# Fitting an antibody Fv to Peptidase M15

The surface of bacterial Peptidase M15 covered by this antibody Fv includes a charged N-terminal segment, a loop rich in cysteine and proline, and the exposed side chains of several strands.

The target sequence is: MKRLNDFQLSKHFNLREFMCPCCGRVKIYPDLIEALELLRKYIGAKPIYITSGYRCPEHNRAIGGAPDSDHLYGYAADIVVEGMSGAALALAATAFPTLIKRIGTYDGNSEMVHIGIQDRSPLPSRWGPVWSEQERDDKNA

The starting Fv sequence is: VH: EVKLVESGGGLVQPGGSLSLSCAASGFFFRVHFMTWVRQPPGKALEWLALIGNSAHSSTTEYSASVKGRFTISRDNSQSILYLQMNALRAEDSATYYCTRGMRGYYSSDYWGQGTTLTVSS VL: DIQMTQSPASLSVSVGETVTITCRATKNVNDLFAWYQQKQGRSPQLLVYAADRLMDGVPSRFSGSGSGTQFSLRINSLQSEDFGNYYCQHHFNGRSTFGGGTKLEIK

This is the structural model for those sequences.
């Protein structure tokens, strides 16, 4: 029997981790997987949990996602690491600027971080409560 | 070492309300979908509600039998799952189970022991 | 909601026999499908996930098969500890339904 999205993309990440939970569809890019593997190694090989990968338009609307969300295109993953704050995880992600183009944080979820592999200018490259206004302006400049 | 412990069951009159809780331990709670399932005495399992592993209150689903009357919620800092039950009816009498959704597959890989609700006239 | 038709509703069989329990979904649920065993007085336990993957510790005499709308659980060489209730379940489109159950009794 052929299993839905059961394909190992890299040493630590399977395609199934990135599928839309409502329909099982998936979009993913090699740069996102490479970024996640590098980040995982950088933070001491702690497991990185994917809380959201690709979102189909219907699911994205249902959860209140932005109309032009990175998740709609497979450019991003929301991630958490047990025992790390979102601030620490977001800071760690800045070590990989050639792969991780966008780093977002969330009000009401102090542990979850959005990482995106596509520059979406003029959309901000840093957003949410972890970043100072100066950090956001510097990255956009 | 994964544990799910339900509490809050009891005897309630029709039309009444009750809140169940489920204390979770031994795993990274916030990355799992969580569900409530009930089983009336001698009857089949019935899925009731699901809450996602994303933003706490934004990804919920309900069976038609409880939608509008029951509210699932979670506290990720305390690792507690809740079920607020309103407008209770005799057919809501059951054992209520808290379950953990298996990452990537969503099947209920761990179940609590259950807490019993009796709605009697 | 997707309906699950589980059959048979009950079976009376002897130790050593082979049994097959089936479930039909009213819509394609891909491989987001599971089987559970519930012994009297206990909570359900997951046996099979993703239609055909056995949980750790489940004996190899159990096997799941199927995809889409048709699913089966097969128990070869039934043992005395296998008697109890069995339930199928799907997860699809954010929602879930259990089958009506199968009571497996000793003959």
């Amino acid at each position: 029997m052929k299993r839905l999205n059961d394909f190992q993309l890299s040493k630590h990440f399977n395609l199934r981790e990135f599928m839309c939970p409502c329909c099982g569809r998936v979009k993913i890019y090699p740069d996102l997987i490479e970024a996640l593997e590098l980040l995982r190694k950088y933070i001491g090989a702690k497991p990185i949990y994917i809380t959201s990968g690709y979102r189909c338009p219907e699911h994205n609307r249902a959860i209140g996602g932005a109309p032009d969300s990175d998740h709609l295109y497979g450019y991003a993953a929301d991630i958490v690491v047990e025992g790390m704050s979102g601030a620490a995880l977001a800071l760690a992600a800045t070590a990989f600027p050639t792969l991780i183009k966008r780093i977002g944080t969330y009000d009401g979820n102090s542990e979850m971080v959005h990482i995106g592999i596509q520059d979406r200018s003029p959309l901000p490259s840093r957003w949410g409560p972890v970043w100072s206004e100066q950090e956001r302006d510097d990255k956009n400049a | 070492e994964v544990k799910l412990v339900e509490s809050g069951g009891g005897l309630v009159q029709p039309g009444g309300s009750l809140s169940l809780s489920c204390a979770a331990s031994g795993f990274f709670f916030r990355v799992h979908f969580m569900t409530w399932v009930r089983q009336p005495p001698g009857k089949a399992l019935e899925w009731l509600a699901l809450i996602g592993n994303s933003a706490h209150s934004s990804t919920t689903e309900y069976s038609a039998s409880v939608k509008g009357r029951f509210t699932i919620s979670r506290d990720n800092s305390q690792s507690i799952l809740y079920l607020q039950m309103n407008a209770l009816r005799a057919e809501d009498s059951a054992t209520y189970y808290c379950t953990r959704g298996m990452r990537g597959y969503y099947s209920s890989d761990y179940w609590g022991q259950g807490t019993t609700l009796t709605v009697s006239s | 909601d997707i309906q699950m038709t589980q059959s048979p509703a009950s079976l009376s069989v002897s130790v050593g026999e082979t049994v097959t329990i089936t479930c039909r979904a009213t819509k394609n649920v891909n491989d987001l499908f599971a089987w559970y065993q519930q012994k009297q007085g206990r909570s359900p336990q997951l046996l099979v996930y993703a239609a055909d993957r056995l949980m750790d510790g489940v004996p190899s005499r159990f096997s799941g098969s199927g995809s889409g709308t048709q699913f089966s659980l097969r128990i070869n060489s039934l043992q005395s500890e296998d008697f109890g209730n069995y339930y199928c379940q799907h997860h699809f489109n954010g929602r879930s339904t259990f089958g009506g159950g199968t009571k497996l009794e000793i003959k």

All structures and binding effects described here are inferred by computation, not observed in experiments. Residues are numbered sequentially along each chain. Each variant is built from and compared with the parent sequence, the best design so far, and its substitutions carry forward only if it becomes the new parent.

## 1. Light Leu32Tyr

Light Leu32, in CDR-L1, only grazes target Arg16 and Met19. The Leu32Tyr variant is predicted to bind far less strongly and is dropped. The complex cannot be modelled reliably, so no contacts explain the result. The larger ring or its hydroxyl may be hard to accommodate.

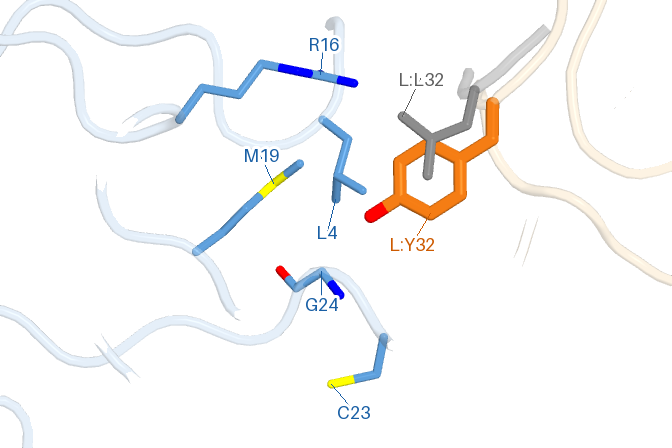
Light Leu32Tyr is shown with target Arg16, Met19, Cys23 and Gly24, with the old side chain gray, the new one orange and target residues blue. Dashes in these pictures mark polar contacts in a single prediction; the text counts only contacts that most of the models share.

## 2. Light Arg53Glu

Light Arg53, in CDR-L2, forms a salt bridge with target Asp6 and lies against the like-charged target Arg3. In simulations, Arg53Glu is predicted to bind much less favorably than the parent sequence, which is retained. No dependable binding arrangement emerges. Reversing the charge plausibly turns attraction to Asp6 into repulsion, outweighing any benefit near Arg3.

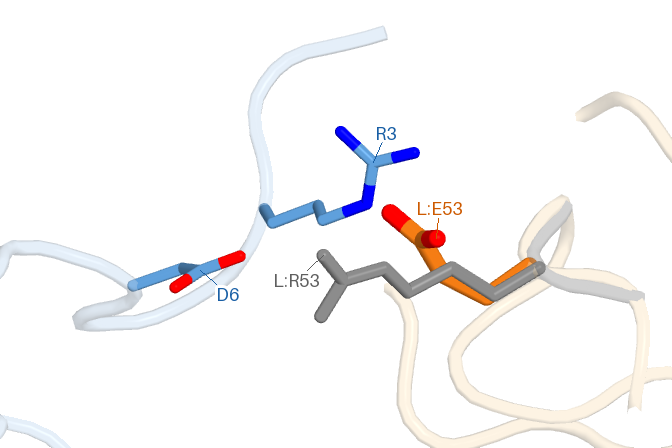
Light Arg53Glu is overlaid on the parent complex beside target Arg3 and Asp6.

## 3. Heavy Ala55Gly

Heavy Ala55, in CDR-H2, has no persistent contact with the target. Ala55Gly makes for a far better predicted binder and becomes the parent sequence. The glycine merely brushes target Thr51, Ser52, Arg55, Ile63 and Met112, but neighboring heavy His56 now meets target Pro21 and Ser52 and hydrogen-bonds to the Thr51 backbone. Removing the methyl group probably gives the loop room or flexibility to settle against the target.

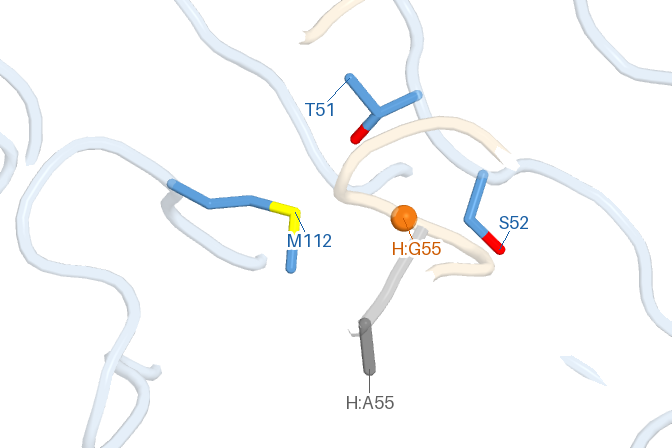
Heavy Ala55Gly is shown with target Thr51, Ser52 and Met112, the earlier binder overlaid on the variant complex.

## 4. Light Asn30Arg and Gly94Leu

Light Asn30, in CDR-L1, makes no lasting contact, and light Gly94, in CDR-L3, just reaches target Cys22. Checked in silico, the pair looks like an improvement, and both enter the parent sequence. Arg30 hydrogen-bonds to the backbone of target Cys23, despite the nearby positive charge of target Arg25. Leu94 covers target Pro21 and Cys22, a nonpolar patch suited to an aliphatic side chain. Either substitution, or both, could supply the gain.

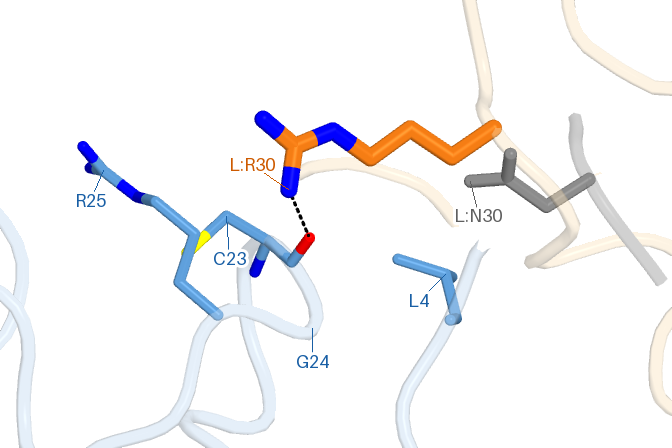
Light Asn30Arg is shown with target Leu4, Cys23, Gly24 and Arg25.

## 5. Heavy Phe33Asp and light Arg53Met

Heavy Phe33, in CDR-H1, rests on target Pro21, while light Arg53 pairs with target Asp6. Together the substitutions reduce predicted engagement, and neither is kept. Asp33 loses hold of the target, and Met53 lies against target Arg3 but cannot form a salt bridge. The loss of either the ring contact or the charge pair could be responsible.

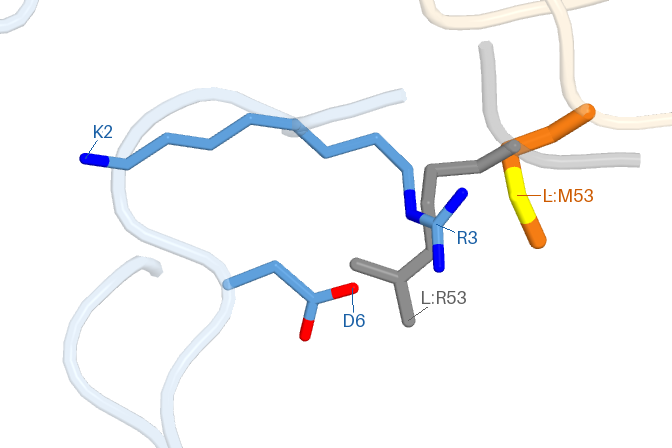
Light Arg53Met is shown with target Lys2, Arg3 and Asp6.

## 6. Light Leu94Ala

Light Leu94 sits against target Pro21 and Cys22. With Leu94Ala, the modelled interface binds far worse, so leucine stays. Alanine scarcely reaches either residue, and light Leu32 also loses contact with target Cys23. This single substitution suggests that nonpolar bulk at position 94 matters, and supports a role for leucine in variant 4.

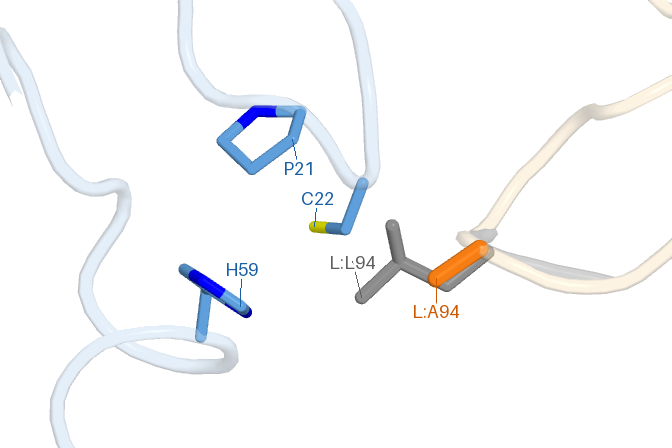
Light Leu94Ala is shown with target Pro21, Cys22 and His59.

## 7. Light Leu32Phe

In the current parent sequence, light Leu32 contacts target Cys23. The Leu32Phe variant is predicted to bind more strongly and becomes the new parent. Its ring spreads across target Met19, Cys22, Cys23 and Gly24, a largely nonpolar surface that seems to suit a flat hydrophobic group. The contrast with tyrosine in variant 1 points to the hydroxyl as a liability, although the two parents differ.

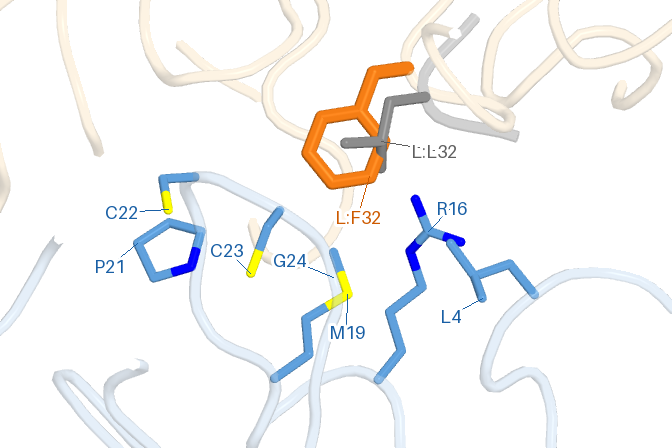
Light Leu32Phe is shown with target Met19, Cys22, Cys23 and Gly24.

## 8. Heavy Arg30Met and Val31Arg

In CDR-H1, heavy Arg30 forms a salt bridge with target Glu111, and heavy Val31 touches target Tyr49 and Thr51. The double variant is computed to bind less favorably and is set aside. Met30 reaches Glu111 without pairing with its charge, and Arg31 retains only Tyr49. Heavy Arg103 also leaves Tyr49. Lost charge pairing or poorer packing may explain the decline.

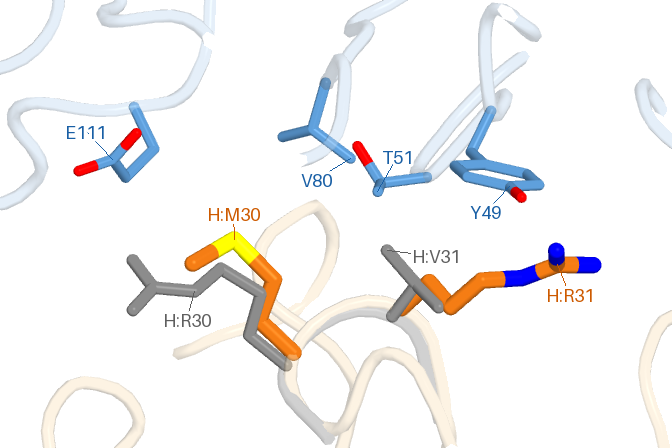
Heavy Arg30Met and Val31Arg are shown with target Tyr49, Thr51, Val80 and Glu111.

## 9. Heavy Gly55Ala and light Phe32Leu

Heavy Gly55 skims target Thr51, Ser52, Arg55, Asp78 and Met112, while light Phe32 covers target Met19 and Cys22 through Gly24. Restoring the starting residues makes for a worse predicted binder, so the parent sequence stands. Leu32 keeps only Cys23. Ala55 presses against Thr51 and Met112, while heavy Ser58 loses its hydrogen bond to the target Ile63 backbone. The result agrees with variants 3 and 7, though the two effects are not separated here.

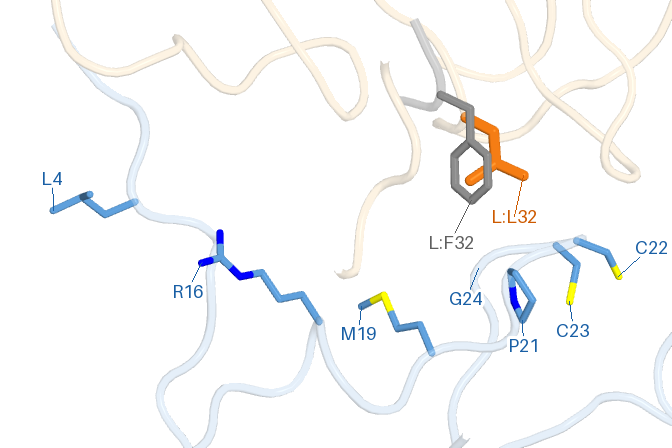
Light Phe32Leu is shown with target Met19, Cys22, Cys23 and Gly24.

## 10. Heavy Phe28Val

Heavy Phe28, in CDR-H1, lies across target Tyr49, Val80, Val81 and Glu82. In silico, Phe28Val looks roughly neutral and is not adopted. Valine retains Tyr49 and Glu82, while heavy Val31 picks up Val80. That compensation may be why the ring is dispensable.

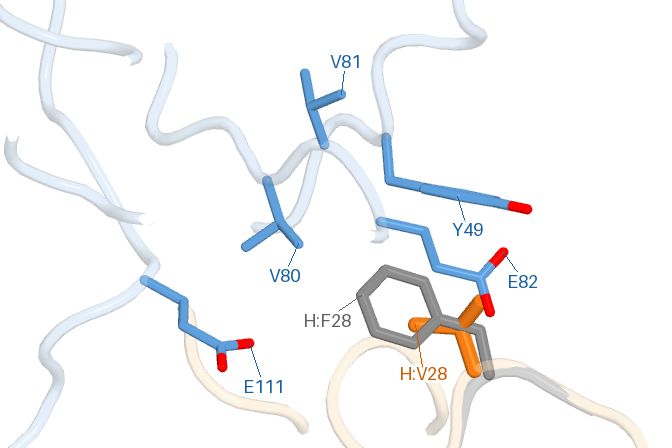
Heavy Phe28Val is shown with target Tyr49, Val80, Val81 and Glu82.

## 11. Heavy Gly55Ser and light Phe32Tyr

Heavy Gly55 lies lightly against the target near Thr51 and Asp78, and light Phe32 spans target Met19 and Cys22 through Gly24. Predicted engagement falls sharply with the two substitutions, and both are discarded. Ser55 hydrogen-bonds to target Asp78 and Tyr32 to the target Gly24 backbone, but the ring's broad packing disappears, as do CDR-H2 contacts with target Ser52 and Ile63. The new hydrogen bonds apparently fail to repay the lost fit, though neither substitution can be singled out.

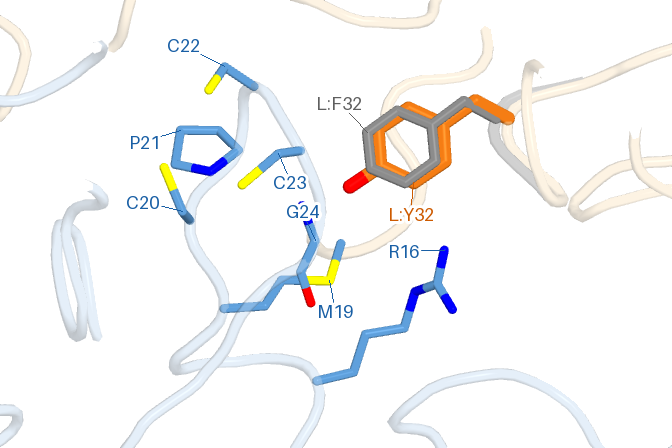
Light Phe32Tyr is shown with target Met19, Cys22, Cys23 and Gly24.

## 12. Heavy Arg30Lys

Heavy Arg30 pairs with target Glu111. With Arg30Lys, the modelled interface binds about as well, and the parent sequence is unchanged. Lysine preserves the salt bridge, suggesting that either long, positive side chain serves here.

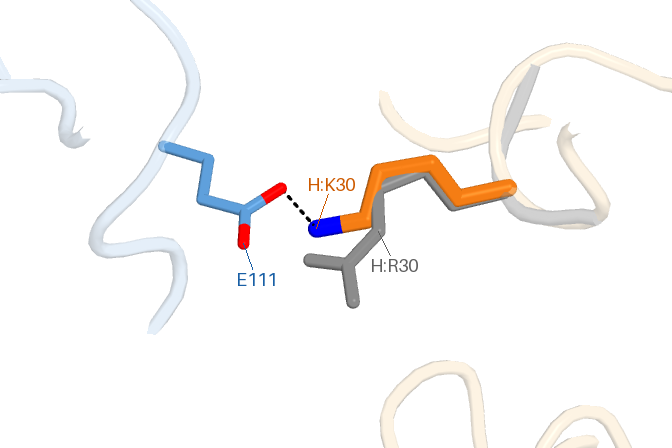
Heavy Arg30Lys is shown with target Glu111.

## 13. Heavy Arg103Asn

Heavy Arg103, in CDR-H3, forms a salt bridge with target Glu17 and leans on target Tyr49. The Arg103Asn variant is expected to bind about as strongly and is not carried forward. Asparagine loses the bridge and only grazes Tyr49. The charge pair may earn little beyond the cost of shedding water from both partners.

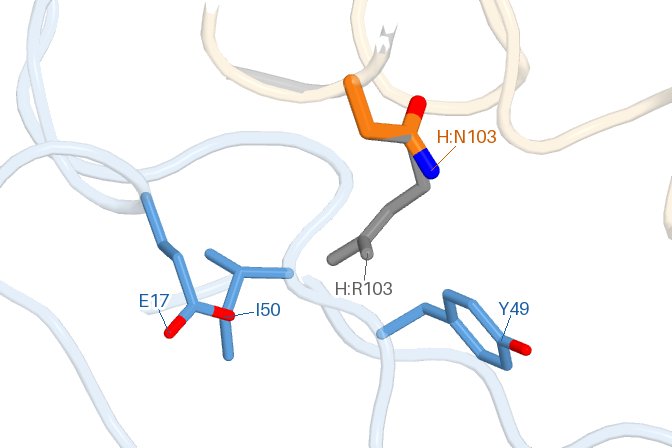
Heavy Arg103Asn is shown with target Glu17, Tyr49 and Ile50.

## 14. Heavy His56Lys

Heavy His56 contacts target Pro21 and Ser52 and hydrogen-bonds to the target Thr51 backbone. In simulations, His56Lys is predicted to bind about as favorably as the parent sequence, which is retained. Lysine gives up those contacts and brushes target Asp107 and Gly108. New hydrogen bonds from heavy Arg30 to target Asn109 and from heavy Arg103 to the target Ile50 backbone may compensate. The histidine contacts are therefore unlikely to be the whole explanation for variant 3.

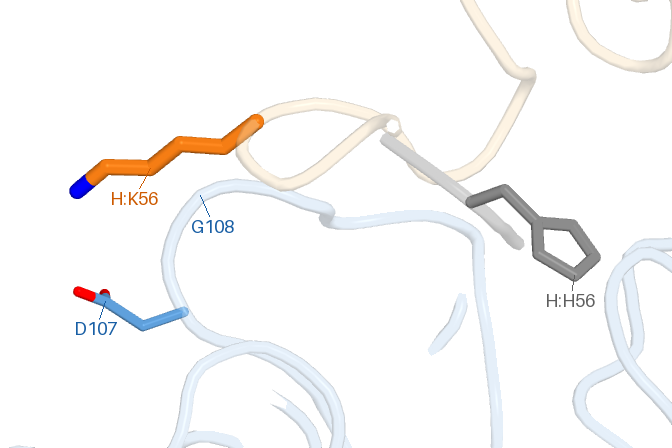
Heavy His56Lys is shown with target Asp107 and Gly108, the earlier binder overlaid on the variant complex.

## 15. Heavy Val31Met and light Asp31Trp

Heavy Val31 touches target Tyr49 and Thr51. Light Asp31, in CDR-L1, contacts target Leu4 and forms a salt bridge with target Arg16. The pair of substitutions makes for a far worse predicted binder and is dropped. Met31 keeps valine's partners. Trp31 meets Leu4 and target Met19 but forfeits the bridge, and heavy Gly104 loses its backbone hydrogen bond to Arg16. Disruption around Arg16 is a plausible cause, although methionine may contribute.

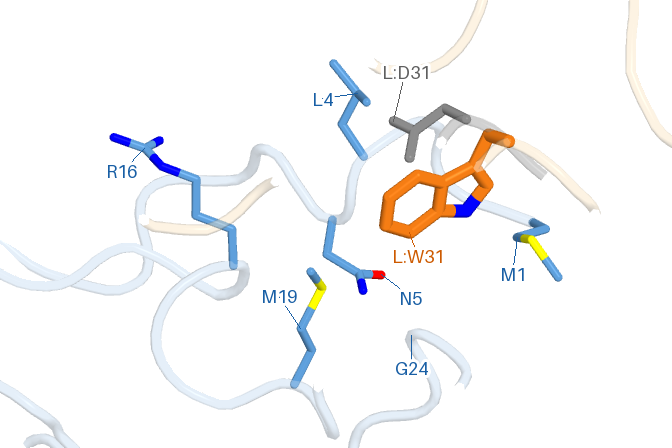
Light Asp31Trp is shown with target Leu4, Arg16 and Met19.

## 16. Heavy Phe28Tyr and Arg103Asn

Heavy Phe28 covers target Tyr49 and Val80 through Glu82, while heavy Arg103 engages target Glu17 and Tyr49. The computed effect of the pair is about neutral, so the parent sequence stays. Tyr28 keeps the ring's contacts and adds a hydrogen bond to target Glu111, and Asn103 again only grazes Tyr49. Since Arg103Asn alone changes little, the added hydroxyl probably does little too.

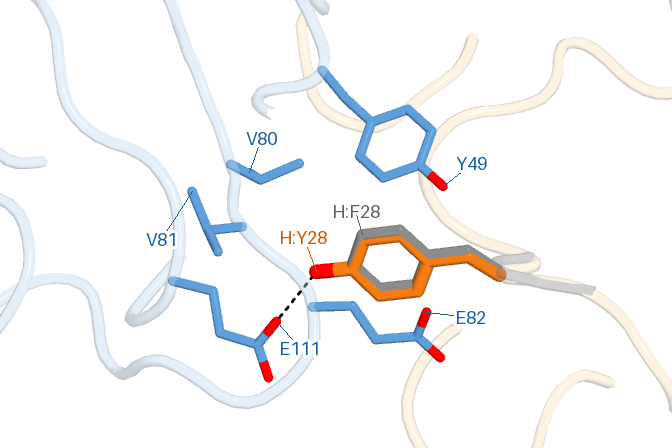
Heavy Phe28Tyr is shown with target Tyr49, Val80, Val81, Glu82 and Glu111.

## The resulting design

Variant 7 is the best overall, carrying heavy Ala55Gly and light Asn30Arg, Leu32Phe and Gly94Leu. Its interface is modelled with confidence, and it is predicted to bind far better than the starting Fv.

Its sequence is: VH: EVKLVESGGGLVQPGGSLSLSCAASGFFFRVHFMTWVRQPPGKALEWLALIGNSGHSSTTEYSASVKGRFTISRDNSQSILYLQMNALRAEDSATYYCTRGMRGYYSSDYWGQGTTLTVSS VL: DIQMTQSPASLSVSVGETVTITCRATKNVRDFFAWYQQKQGRSPQLLVYAADRLMDGVPSRFSGSGSGTQFSLRINSLQSEDFGNYYCQHHFNLRSTFGGGTKLEIK

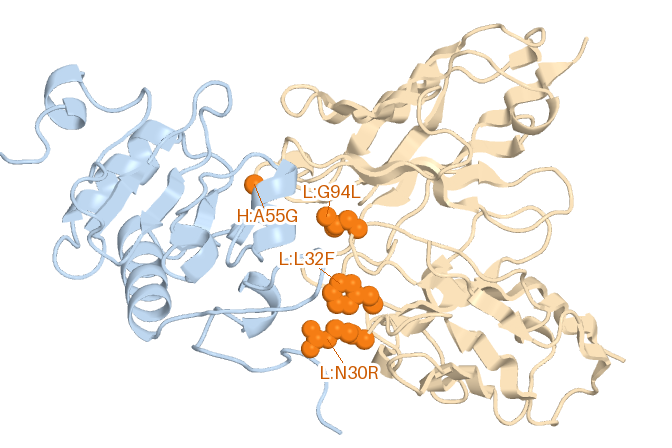
The final complex is shown with the target pale blue, the binder pale orange and the side chains that differ from the start as orange spheres.

## What this target wants from a binder

The predictions favor nonpolar coverage of the target loop from Met19 to Gly24, using phenylalanine at light 32 and leucine at light 94. Heavy Phe33 and Tyr106 also cover this loop, and light Arg30 bonds to its backbone, but none of these three is tested alone. At heavy 55, facing the target near Thr51, glycine is preferred.

The favored designs also match the target's charges, with light Arg53 opposite Asp6, light Asp31 opposite Arg16, and arginine or lysine at heavy 30 opposite Glu111. Evidence for the last two pairings rests partly on double substitutions. Heavy 28, 56 and 103 tolerate the replacements tried.

The predictions argue against tyrosine at light 32, alanine at light 94, a negative charge at light 53 and a side chain at heavy 55. They also discourage trading close nonpolar fit for extra hydrogen bonds.